User: The target is a bacterial NUDIX hydrolase: MHDPFTGYVRVKVVCLFTHRGRLLAIDSFDPTKQQHFWVPIGGRVEFGETSSQAIVREVREELSAEIADLKRLGVLENLFTFDGGEGHEIVFVYDARFVDGAMYEADLVSGLEGEEPFTAHWIGPLVPAHDRPLYPDGLADLISDGGA

The starting minibinder is: DMEMFRELKKEFPLVSDKKIEMLVDAWLYAKERGKKVIAAIKDSDGKRYNVIFYPDGKYKAREV

The predicted pose of the binder on its target:
Amino acid sequence: MHDPFTGYVRVKVVCLFTHRGRLLAIDSFDPTKQQHFWVPIGGRVEFGETSSQAIVREVREELSAEIADLKRLGVLENLFTFDGGEGHEIVFVYDARFVDGAMYEADLVSGLEGEEPFTAHWIGPLVPAHDRPLYPDGLADLISDGGA
Amino acid sequence: DMEMFRELKKEFPLVSDKKIEMLVDAWLYAKERGKKVIAAIKDSDGKRYNVIFYPDGKYKAREV
């Protein structure tokens, strides 16, 4: 039996949904650090699927939404602590768009990770500073906010 | 809000109570903050819905 925080390297995928200079990000909280932080929509790559298949599945499962125009932007190594535990992830990072324009018109998106609800917000500007960290580390370097 | 919980449970009888509570929270947020909220749910038959909550307290649901 393997738990994601039991010393195994996990493979994750995240997707950068951007709109008008903002990124869709989940509001998360680490109770040990007493810190809110942002993570993009995403999840674990399961046995037998590619990272692009995983993000399509995760968005369908979590947001009941279809995506198109997938482009892999890069791969990050994410070493972190959460709620007193250590994590180690290899994270595939994608760009994509929602097929249904209603996703872009909502101010807040509520979804499910398994049985656990989460909320996601269109956050920005992401550079140079924001009041909560965006994880995984290195994600901001992959985000282009135009012409620099 | 027990009244909104009952209304949403009647509309989505196969959706778990925990997920109905999420919808009530989304409805309240939309009203109190004056924002549109889109929420995703799945029922026990595997049907998926998007529910859009509006600032005036109304909502629309569609199967996806």

Where do they meet?

Expert: Binder strand 1 pairs with the target strand at L108 and S110. Nearby binder side chains reach target L63, S64, D100 and M103, while binder helix 2 lies against target L108, L112 and P117. The structures are computed, so every effect on binding is a prediction rather than a measurement.

User: Taking the start as the reference, the best design so far, what does the binder substitution A40F do? In strand 1, A40 touches target L63 and shares a backbone hydrogen bond with S110.

Expert: Predicted affinity increases, and this candidate becomes the reference. F40 trades those contacts for packing against target S64, D100 and M103, probably filling space that alanine leaves open.

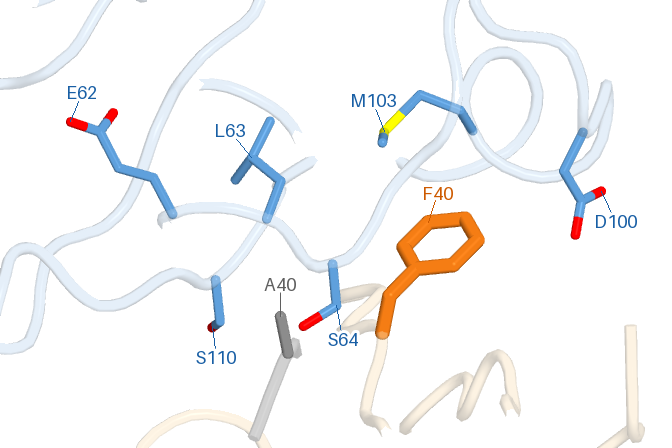
A40F, with the old side chain gray, the new one orange, and target residues including S64, D100 and M103 blue. Here and below, any dashes link polar atoms that lie close in one sampled model; the description keeps to bonds found in a majority of the models.

User: What about V37F, A39R and R48S? In strand 1, V37 rests on target L108 and A39 grazes S110; R48, in strand 2, skims S64 and E66.

Expert: Predicted affinity decreases sharply. No reliable binding arrangement emerges. Bulkier side chains may crowd the paired strands, but no substitution can be singled out.

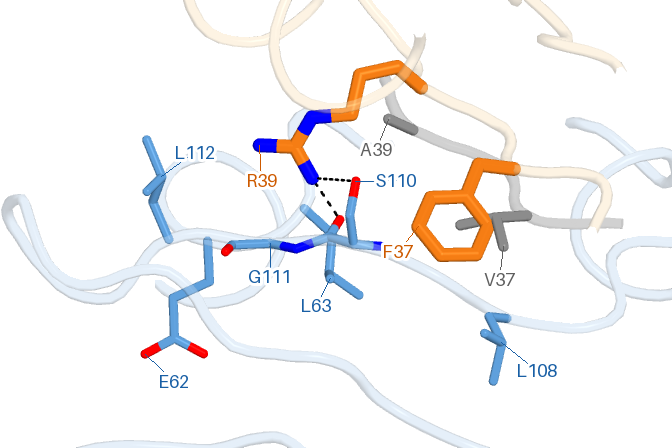
V37F and A39R beside target L108, S110 and L112.

User: And N50F? N50, in strand 2, hydrogen-bonds to target D100.

Expert: There is a large decrease in predicted affinity, and the binder's placement becomes uncertain. Phenylalanine cannot supply that hydrogen bond and probably suits the acidic neighbor poorly.

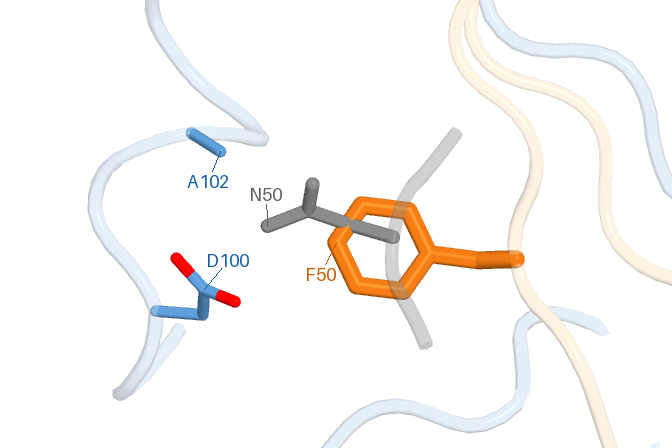
N50F near target D100 and A102.

User: How do K36A, I38G and F40R fare? Loop residue K36 hydrogen-bonds to target E105, D107 and L108. I38 pairs with L108 and S110 and nestles among A102, M103, A106 and V109, while F40 covers S64, D100 and M103.

Expert: Predicted affinity decreases greatly, with no dependable model of the complex. Stripping hydrophobic packing from strand 1 is a plausible cause, though the effects are entangled.

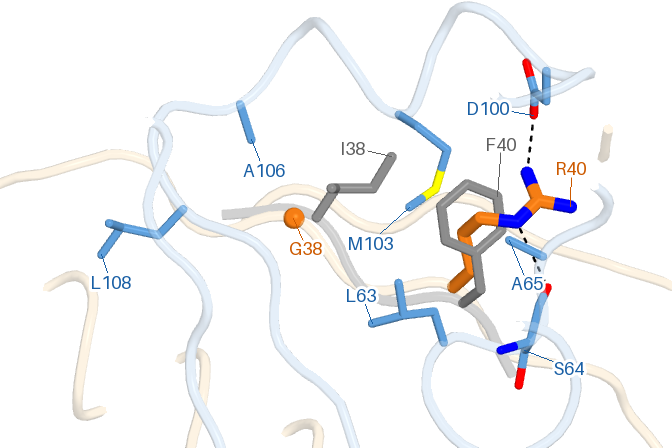
I38G and F40R with target D100, M103 and A106.

User: What happens with M22E? M22, in helix 2, lies across target S110, G111 and L112.

Expert: The decrease in predicted affinity is steep. The binder cannot be placed reliably, perhaps because burying a charge where methionine sits is costly.

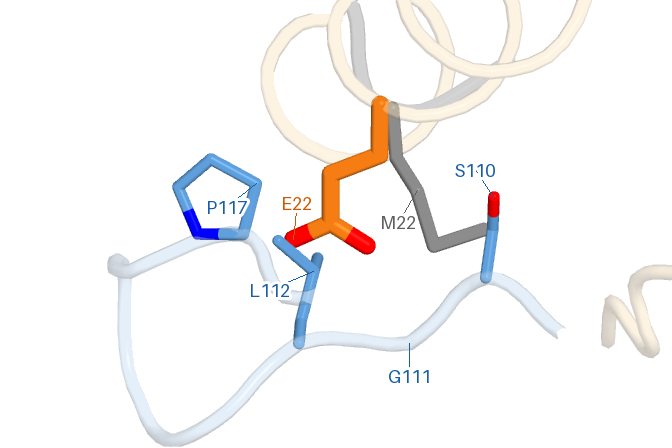
M22E laid onto the reference pose, beside target S110, G111 and L112.

User: And F40W, replacing the ring against target S64, D100 and M103?

Expert: Predicted affinity decreases sharply. W40 keeps those neighbors, reaches target L63 and hydrogen-bonds to D100, so the contacts do not explain the loss. The larger ring may fit with strain.

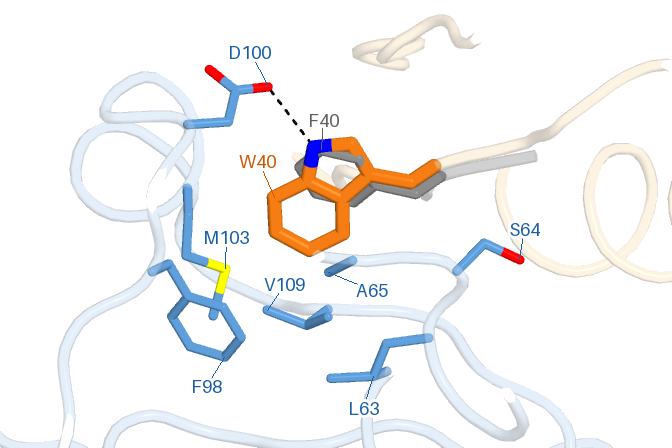
F40W among target L63, S64, D100 and M103.

User: What does A26Y do? A26, in helix 2, only brushes target S110.

Expert: It greatly decreases predicted affinity. Y26 hydrogen-bonds to target S110 and touches T119, but the binder shifts. Despite gains elsewhere, binder M22 loses target S110 and G111, suggesting that tyrosine wedges the helix out of place.

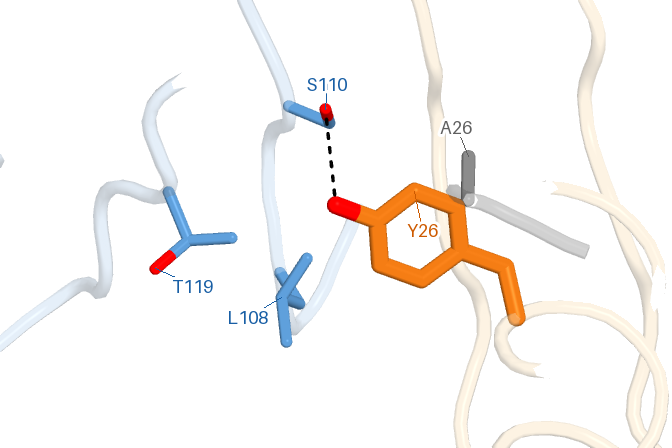
A26Y beside target L108, S110 and T119.

User: Consider M22G, I38M and R48L. M22 covers target S110 to L112, I38 sits among A102, M103, A106 and V109, and R48 grazes S64 and E66.

Expert: A large decrease in predicted affinity follows, leaving no trustworthy complex. Disturbing both hydrophobic anchors together may be responsible.

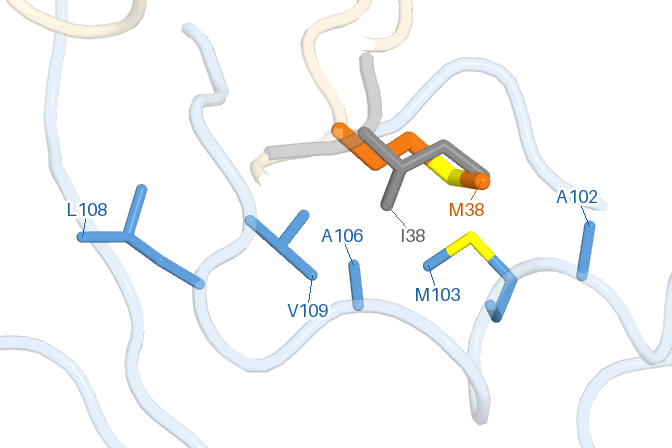
I38M among target A102, M103, A106 and V109.

User: What about Y29F, K36Q and N50Y? Y29, in helix 2, touches target L108 and T119; K36 bonds to E105, D107 and L108, and N50 to D100.

Expert: Predicted affinity decreases substantially. F29 loses target T119. Q36 touches A106 and keeps its backbone bonds but loses E105, while Y50 leans on D100 and A102 without hydrogen bonding. The added packing may not repay the lost polar contacts.

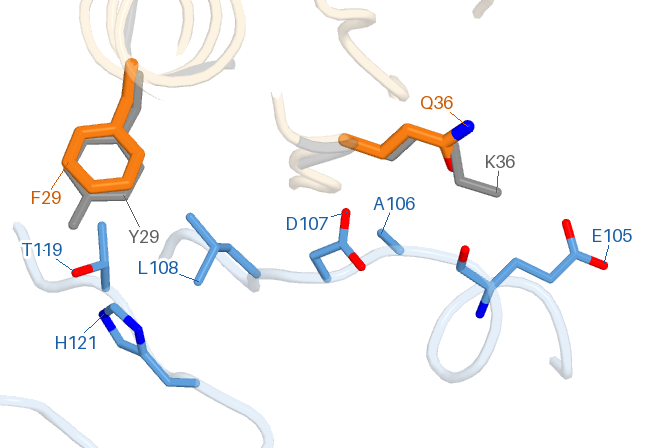
K36Q and Y29F with target E105, A106, L108 and T119.

User: And K36Y, R48Q and V64L? K36 has those same bonds, R48 skims target S64 and E66, and the binder's terminal V64 grazes D100.

Expert: This candidate decreases predicted affinity. Y36 retains the backbone pairing but loses target E105, Q48 has no lasting contact, and L64 stays marginal. Binder Y29 also leaves target T119; these losses may add up.

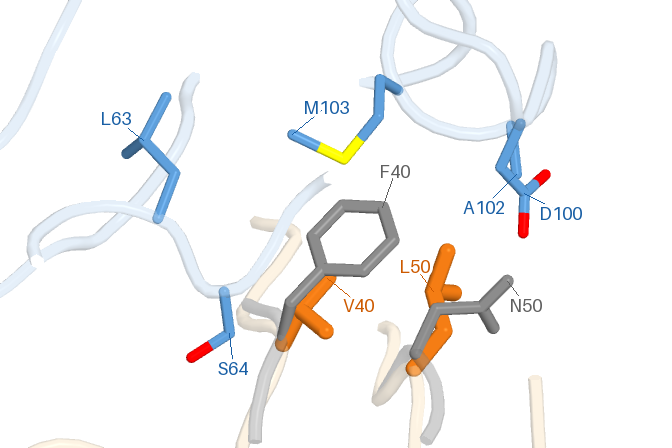
K36Y beside target E105, A106 and D107.

User: How does K42I fare? K42, in strand 1, just reaches target S64.

Expert: Predicted affinity increases, so K42I joins A40F in the reference. I42 settles against target S64, and binder K36 gains contact with target A106. The branched side chain probably improves packing and favors the strand conformation.

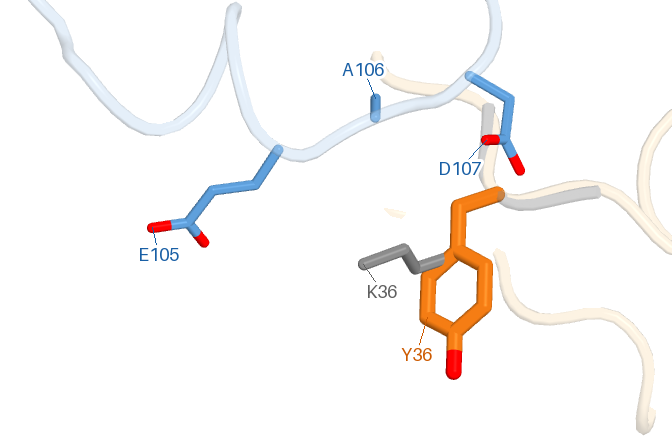
K42I next to target S64.

User: What about K19V, K36M and A39G? K19, in helix 2, hydrogen-bonds to target S64 and touches L112. K36 engages E105 through L108, and A39 brushes S110.

Expert: Predicted affinity decreases steeply, and the binder shifts. V19 keeps only target L112, G39 still brushes S110, and M36 loses hydrogen bonds, including the one to L108. Binder M22 slips off target G111 and L112. Loosened strand pairing may contribute.

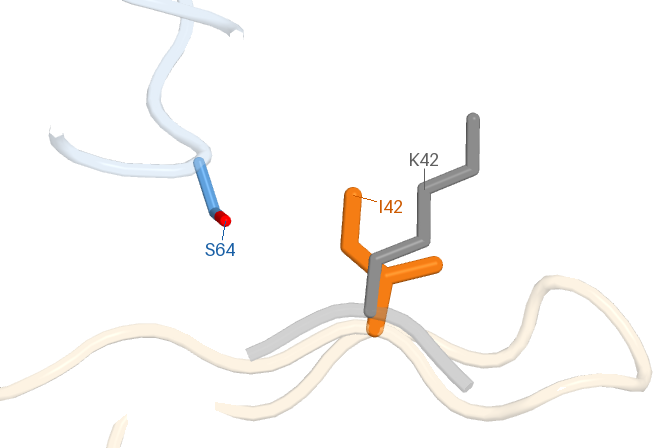
K42I next to target S64.



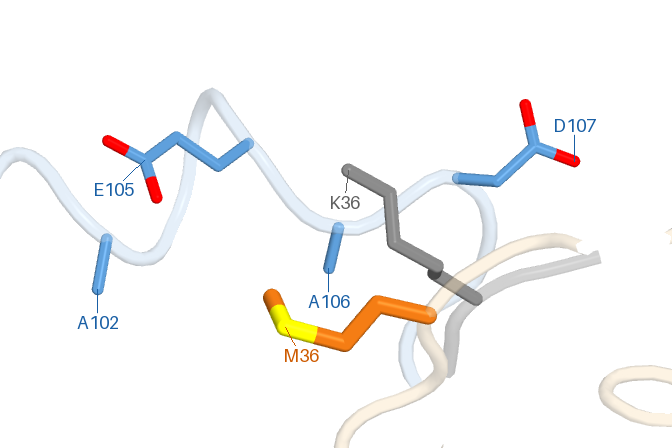
K36M near target E105, A106 and D107.

User: And K19Q, Y29Q and I41V? K19 contacts target S64 and L112, Y29 rests on L108 and T119, and I41, in strand 1, grazes S64.

Expert: An increase in predicted affinity carries all three into the reference. The new side chains make only glancing contacts, but binder D25 now meets target P117, and binder R33 meets target L108. Helix 2 may sit better, though no single substitution earns the credit.

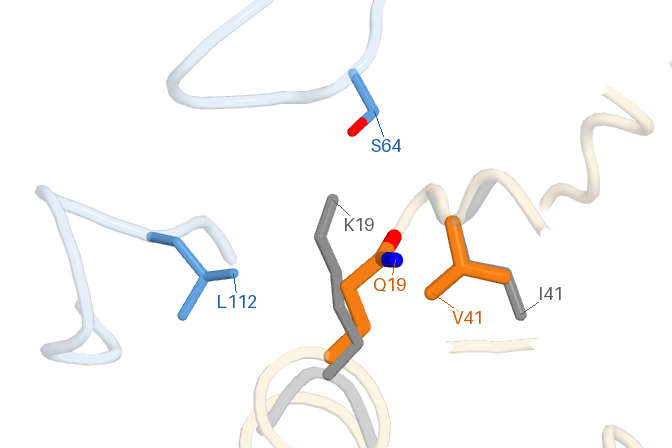
K19Q and I41V with target S64 and L112.

User: What does N50D do at the hydrogen bond to target D100?

Expert: Predicted affinity decreases. D50 puts a negative charge beside target D100, probably replacing a favorable bond with repulsion.

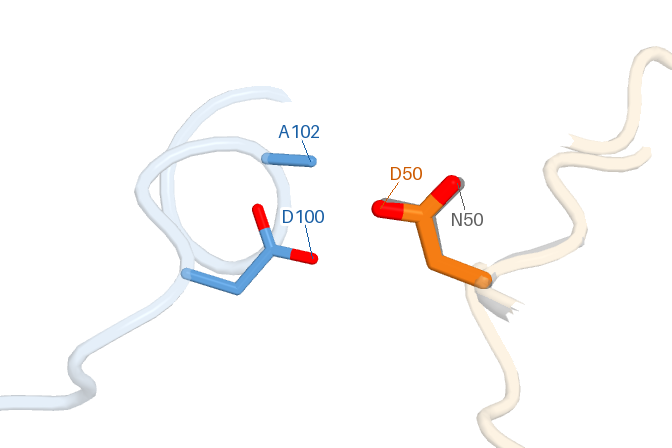
N50D near target D100 and A102.

User: And D25F? D25, in helix 2, lies against target P117.

Expert: Predicted affinity is about unchanged, so the reference stays. F25 touches target P117 and F118, but extra packing here apparently offers little net benefit.

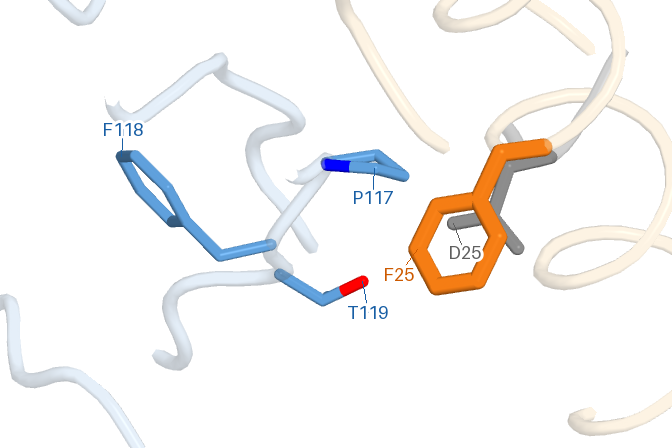
D25F beside target P117, F118 and T119.

User: What about R33F, V37A and F40A? R33, in helix 2, and V37 both touch target L108; F40 covers S64, D100 and M103.

Expert: Predicted affinity holds roughly steady, and the reference is kept. F33 touches target L108 and H121, A37 retains L108, and A40 keeps only S64. Gains elsewhere may offset losing the F40 ring.

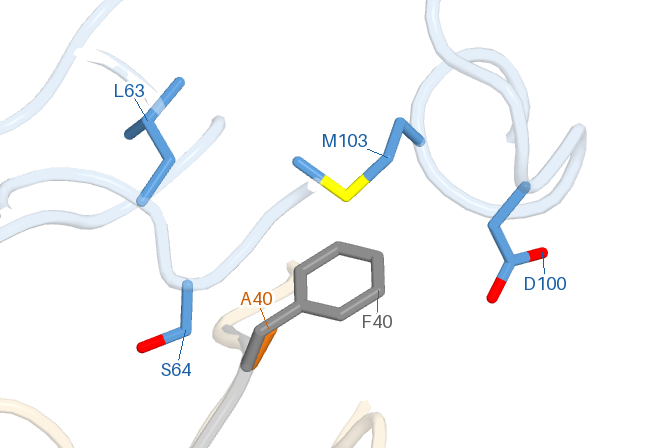
F40A with target L63, S64, D100 and M103.

User: Which design comes out best?

Expert: The one carrying K19Q, Y29Q, A40F, I41V and K42I, with a confidently modeled interface and a large increase in predicted affinity over the start: DMEMFRELKKEFPLVSDKQIEMLVDAWLQAKERGKKVIAFVIDSDGKRYNVIFYPDGKYKAREV

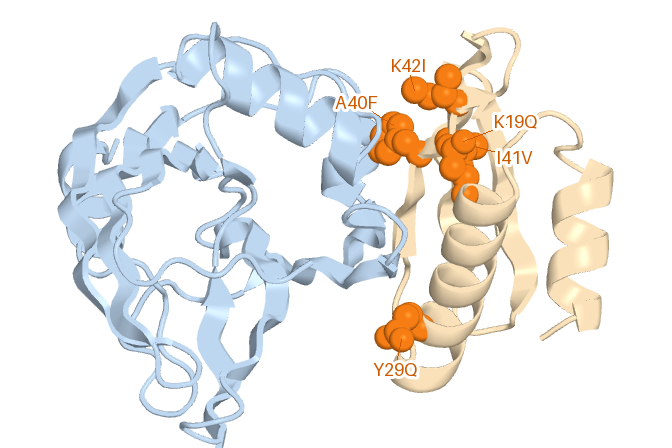
The final complex, with the target pale blue, the binder pale orange and the substituted side chains as orange spheres.

User: What does this target want from a binder?

Expert: The predictions favor backbone pairing from binder K36 and I38 to target D107, L108 and S110, surrounded by well-sized hydrophobic side chains. Binder I38 sits by target M103 and V109, M22 across S110 to L112, and I42 against S64. At binder position 40, phenylalanine beats both alanine and tryptophan in single substitutions, although alanine is tolerated alongside R33F and V37A.

They also favor a neutral hydrogen-bond donor, N50, facing target D100, and lysine at binder position 36, though the evidence for positions 36 and 38 comes only from combined substitutions. They disfavor negative charge at binder positions 22 and 50, an aromatic ring at 50, and a bulky tyrosine at 26.